User: The target is cystatin-B from Pseudocrenilabrinae.

Target sequence: MADVICGGWSETKTADEQIQKICDNVKNQVEKETHENYVEFHAVEYRSQVVAGANYLIKVHVGGTSYLHLMVWQRLPCDGGQDALTGVQQHHHKDDPLVPF

Starting binder: GLLSMKDVSRLIRRAARVLNRAERKYRRLKREGMSDEDREAFERFFEMYHDAAQEAWDLVMRLADGKSVSDEERRRVLSKFRDLFAMGEKVLQ

Folding the sequences together gives this model.
């Protein structure tokens, strides 16, 4: 289910430097929403969906066995190209599949 | 010029609206019972969407970075979107 191309979502891919940069750009928004300060904030995996911009669903390791799933919308360059946090799920585990929310 | 950054952005937005409608219809038909033929048509549409939209996204990002994009790449994106919109009409009829 999670790795099927349905609704224009990609399969799960390993995060890279570009995805980590997206996470870093929204880190303050995440901390504000979860009321946590993250010492570790490492993107591990992601799925992407091109719409009017691109949605990124990102698995982020925040220490120990704790992971977040972030939903981030990256605007089209002509619209400014900013990253916006649109959702956060806390208390995930390493092998939890990335499911659009 | 052939397929400016603004033109590609408009194609992406149009395609996203078609995707939203196709996804809603797909979910509804799945709940009601969907033939194998209809299911295969929608899944083909989603594959075509991902392929066309991803290439267009890569193209628009390269243009935004000031990188060159060939006329061949532009024509390929246009062709993929034409095929995508035709398939979209088929699944949404």

Model: The structures and binding effects discussed here, however plausible, are computed rather than measured.

User: What is the expected binding outcome of Ile12Ala/Phe46Ile in the binder?

Model: Probably greatly diminished binding. Originally, Phe46 rests against target Cys6, and Ile12 grazes target Val50, Val51 and Leu76. Both side chains shrink, and the variant cannot be placed reliably. The starting design remains the template.

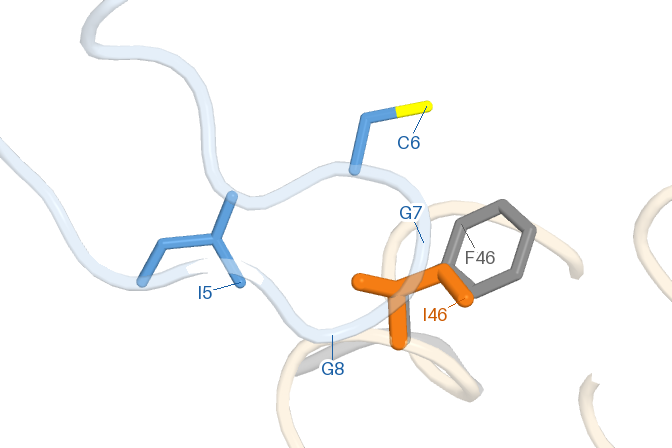
Phe46Ile overlaid on the earlier pose, with the old side chain gray, the new one orange and target Ile5 to Gly8 blue. Throughout, dashed lines are the polar contacts of just the one model drawn; only those that persist from model to model count as bonds in the text.

User: Should I prioritize Glu23Tyr/Tyr49Ile?

Model: No, predicted binding falls sharply, with no dependable pose. Glu23 only brushes target Gly7, but Tyr49 contacts target Gly8 and hydrogen-bonds to the backbone of target Val50. Isoleucine's side chain cannot form that bond, which may contribute.

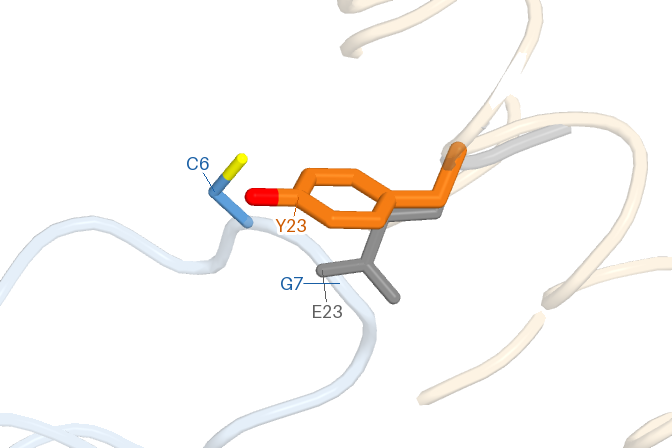
Glu23Tyr overlaid on the earlier pose, near target Cys6 and Gly7.

User: Is Phe46Gln predicted to improve or spoil binding?

Model: It is predicted to spoil it badly, leaving no credible complex. This lone substitution suggests that polar glutamine cannot replace the hydrophobic ring against target Cys6.

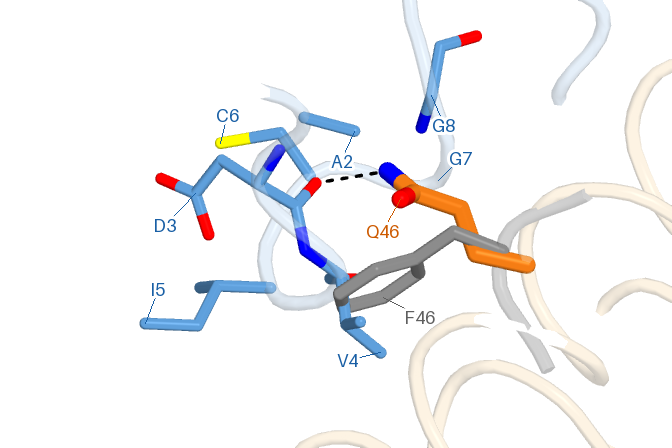
Phe46Gln beside target Ala2 through Gly8.

User: What is expected of His50Gln/Trp57Thr?

Model: Probably much weaker binding, with no trustworthy placement. His50 meets target Ser10, while Trp57 spans target Val50, Gly53, Ala54, Gln74 and Leu76. Threonine is presumably too small to cover that patch, though this step does not separate the substitutions.

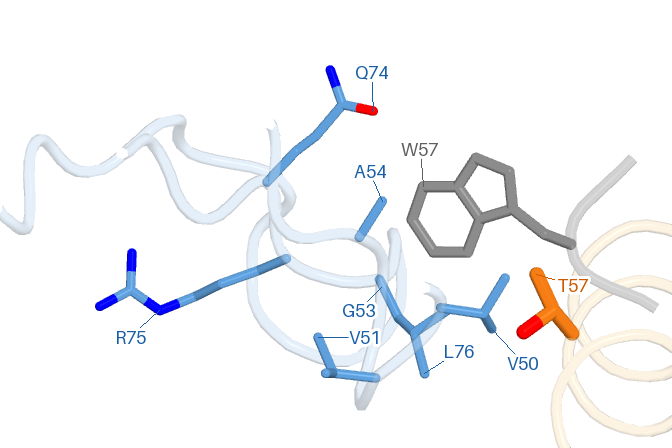
Trp57Thr with target Val50, Gly53, Ala54, Gln74 and Leu76.

User: Is Val60Phe worth prioritizing?

Model: No, modelled binding drops steeply. Val60, on the second helix, sits against target Pro77. The variant has no reliable pose, perhaps because phenylalanine is too bulky for that space.

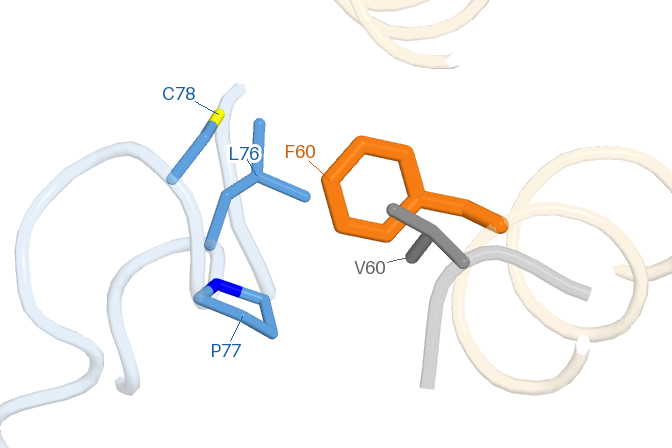
Val60Phe near target Leu76, Pro77 and Cys78.

User: Would Arg13Trp/Phe46His tend to help or hurt?

Model: It is predicted to hurt greatly, and the new contacts are uncertain. Arg13 lies against target Leu76 and forms a salt bridge with target Asp79. Tryptophan removes that charge, while histidine makes the ring facing target Cys6 more polar. Either could matter.

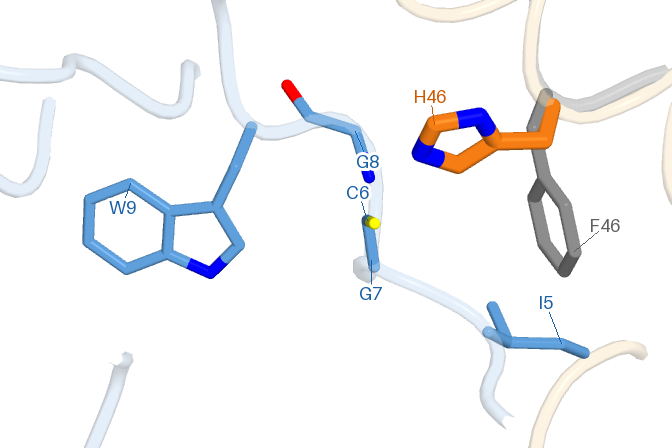
Phe46His beside target Ile5 through Trp9.

User: What outcome is expected from Ala53Gly/Glu89Arg?

Model: Probably improved binding, so this becomes the template. Ala53 presses on target Val50, whereas glycine hardly reaches it, and binder Phe46 gains contact with target Ile5. Removing the methyl may let the helix settle better. Position 89 makes no lasting contact either way, but its charge reversal could contribute.

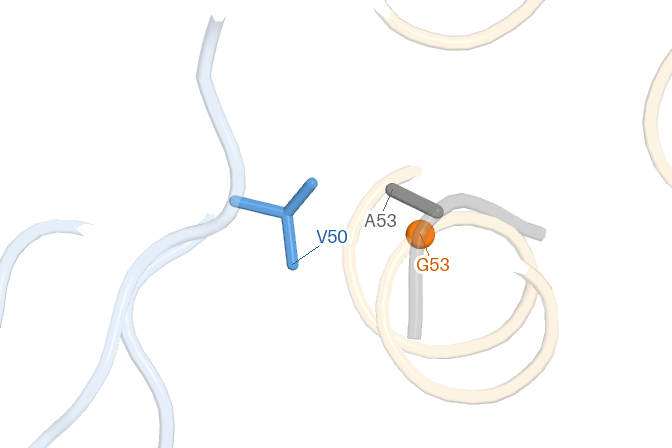
Ala53Gly opposite target Val50.

User: Should I prioritize Met61Trp?

Model: Yes, predicted binding rises, and Trp61 joins the template. Methionine contacts only target Pro77, while tryptophan also reaches target Gln74 and Gly81, so its broad ring plausibly buries more surface. Binder Phe46 meanwhile trades target Ile5 for Gly7.

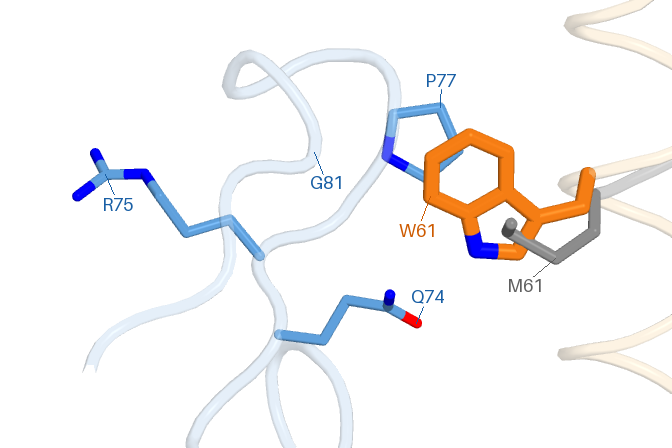
Met61Trp with target Gln74, Arg75, Pro77 and Gly81.

User: Is Arg13Lys/Leu19Pro expected to improve or spoil binding?

Model: It is expected to spoil it severely. Lys13 keeps the contact with target Leu76 and the salt bridge to Asp79. Pro19 loosens leucine's contact with target Gly7, while binder Tyr49 picks up target Gly8. These modest shifts explain little; proline may destabilize the first helix.

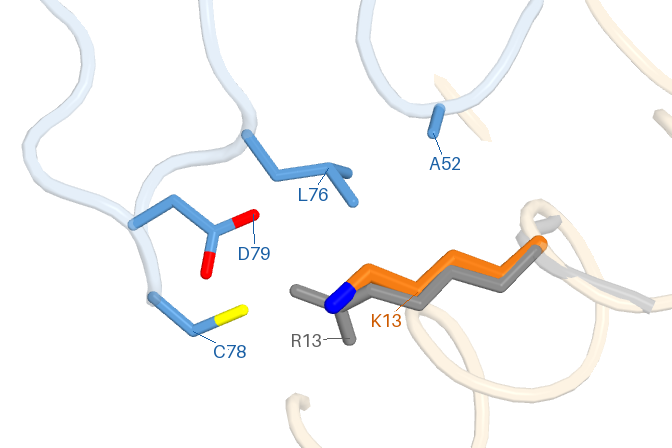
Arg13Lys near target Ala52, Leu76, Cys78 and Asp79.

User: What should I expect from Gln54Asn/Trp61Gln?

Model: Diminished binding is predicted. Gln61 merely skims target Gln74 and Pro77 and loses Gly81, consistent with a large ring being useful here. Asn54 also gives up faint contacts with target Lys13 and Ser48, still grazing Val50.

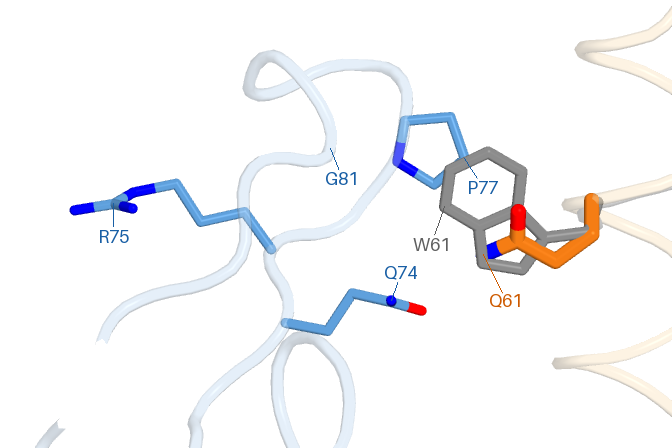
Trp61Gln with target Gln74, Arg75, Pro77 and Gly81.

User: Does Phe46Leu/Ala64Leu deserve priority?

Model: No, computed binding falls heavily, with no convincing pose. Leu46 lacks the flat ring that lies on target Cys6 and Gly7, and Leu64 may crowd target Pro77, which alanine already touches. Their effects cannot be separated.

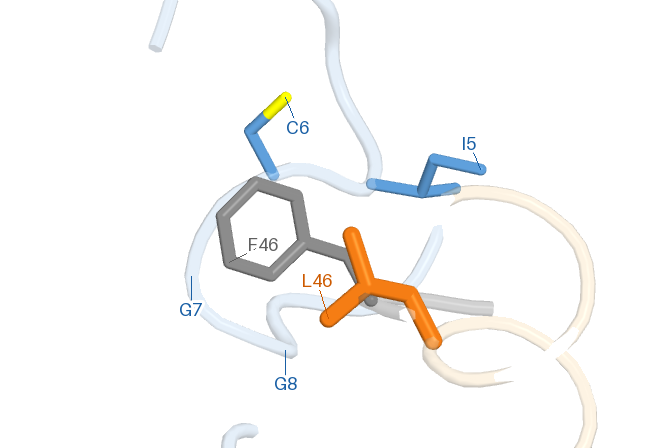
Phe46Leu beside target Ile5 through Gly8.

User: Does Gln54Glu/Lys67Glu tend to help or harm?

Model: It seems to do neither in the predictions, so the template stays. Glu54 turns a glancing contact with target Lys13 into a salt bridge, while loop position 67 stays off the interface. The cost of desolvating the charges may cancel the bridge's benefit.

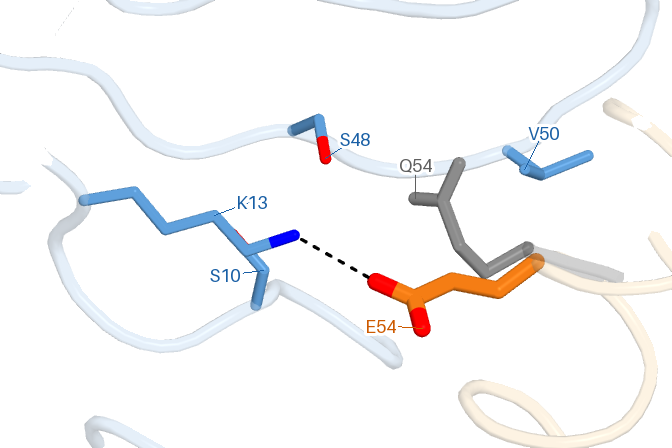
Gln54Glu with target Ser10, Lys13, Ser48 and Val50.

User: What is the expected outcome of Ala16Ser/Glu47Asp?

Model: Probably unchanged binding, and neither substitution is kept. Serine, also small, meets target Val51 as alanine does. The shorter Asp47 largely withdraws from target Ile5, suggesting that this contact matters little.

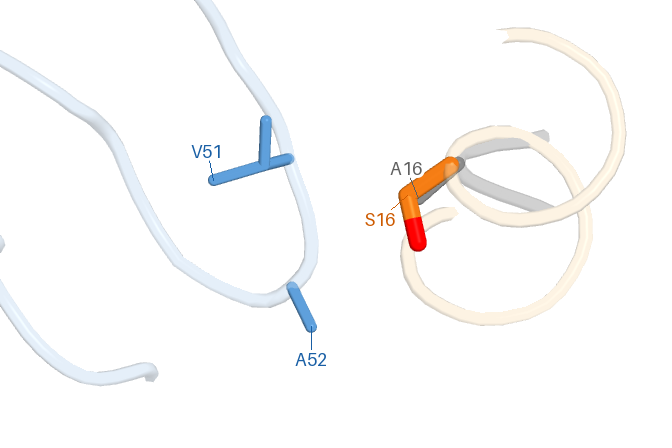
Ala16Ser near target Val51 and Ala52.

User: Should I prioritize His50Ala/Leu78Arg when choosing binders to make?

Model: Yes, modelled binding rises, making this the template. Position 50 switches from target Ser10 to Gly8, and binder Gln54 gains a hydrogen bond to target Lys13. Alanine may allow a closer fit to that loop. Position 78 has no persistent target contact before or after, though an indirect effect is possible.

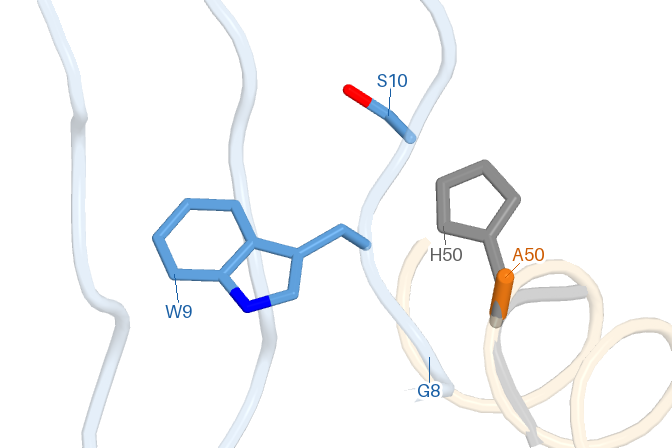
His50Ala with target Gly8, Trp9 and Ser10.

User: Is Leu19Phe/Ala50Val predicted to improve or spoil binding?

Model: It is predicted to spoil it. Phe19 lies against target Gly7 and Gly8, where leucine only brushes Gly7, Gln49 and Val50. The new valine keeps alanine's contact with target Gly8. Binder Tyr49, however, shifts its packing from target Val50 to Gly8, so the added bulk may displace a more useful contact.

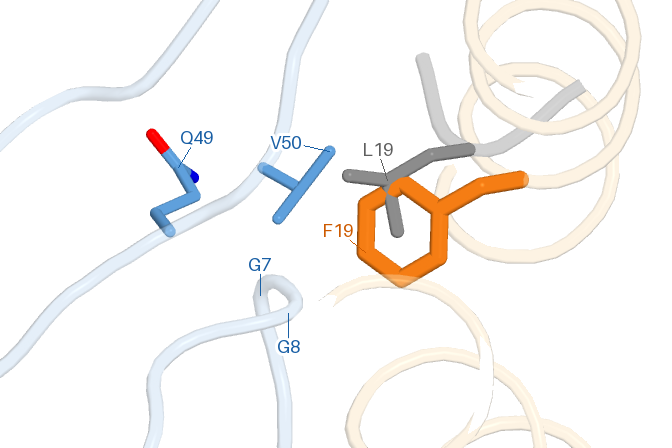
Leu19Phe near target Gly7, Gly8, Gln49 and Val50.

User: What is the expected effect of Arg62Lys?

Model: Probably unchanged binding, so the template keeps Arg62. Neither side chain steadily engages the target. Binder Gln54 moves its hydrogen bond from target Lys13 to Ser48, apparently an even trade.

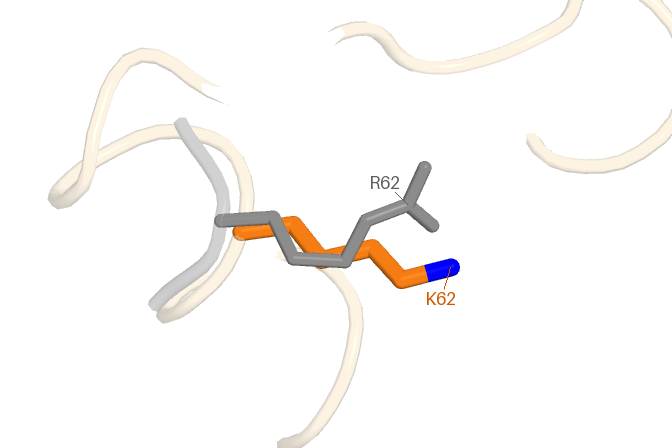
Arg62Lys, with no target residue close enough to draw.

User: Should Gly53Ala/Trp61Met be a priority?

Model: No, predicted binding falls a long way. This step restores two starting residues: Ala53 again presses on target Val50, and Met61 reaches target Pro77 but not Gln74 or Gly81. Binder Ile12 also loses its packing on target Leu76, and binder Gln54 its bond to target Lys13.

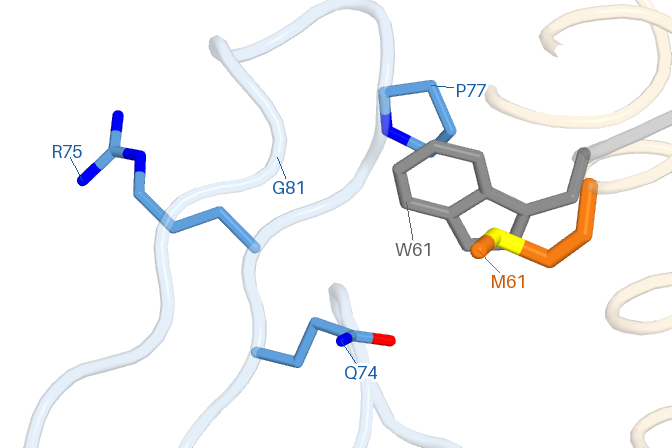
Trp61Met with target Gln74, Arg75, Pro77 and Gly81.

User: Which design is best overall, and what does this target want?

Model: The best carries His50Ala/Ala53Gly/Met61Trp/Leu78Arg/Glu89Arg. It is predicted to bind far better than the start, with a confidently modelled interface.

Final binder: GLLSMKDVSRLIRRAARVLNRAERKYRRLKREGMSDEDREAFERFFEMYADAGQEAWDLVWRLADGKSVSDEERRRVRSKFRDLFAMGRKVLQ

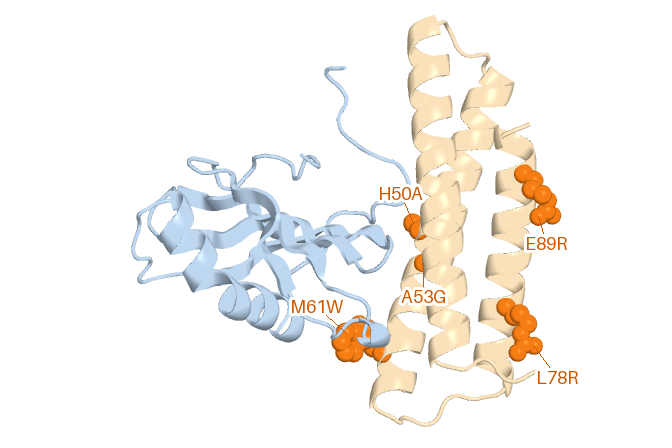
The final complex, with the target pale blue, the binder pale orange and side chains that differ from the start as orange spheres.

The predictions favor aromatic residues along the binder's second helix. Phe46 lies on target Gly7, and Tyr49 packs against target Val50 and hydrogen-bonds to its backbone. Trp57 covers the patch around target Val50 and Leu76 and hydrogen-bonds to target Tyr56, while Trp61 spans target Gln74, Pro77 and Gly81.

Among these rings, they favor compact binder residues: Ala50 facing target Gly8, Gly53 facing target Val50, and Val60 and Ala64 facing target Pro77. On the first helix, Ile12 and Ala16 add nonpolar contacts. Binder Arg13 and Lys30 pair with target Asp79 and Asp3, and binder Gln54 hydrogen-bonds to target Lys13.

The clearest things to avoid are glutamine at binder position 46 and phenylalanine at 60. Paired substitutions also argue, less directly, against shrinking the aromatic residues, adding bulk at the compact positions, and putting proline in the first helix.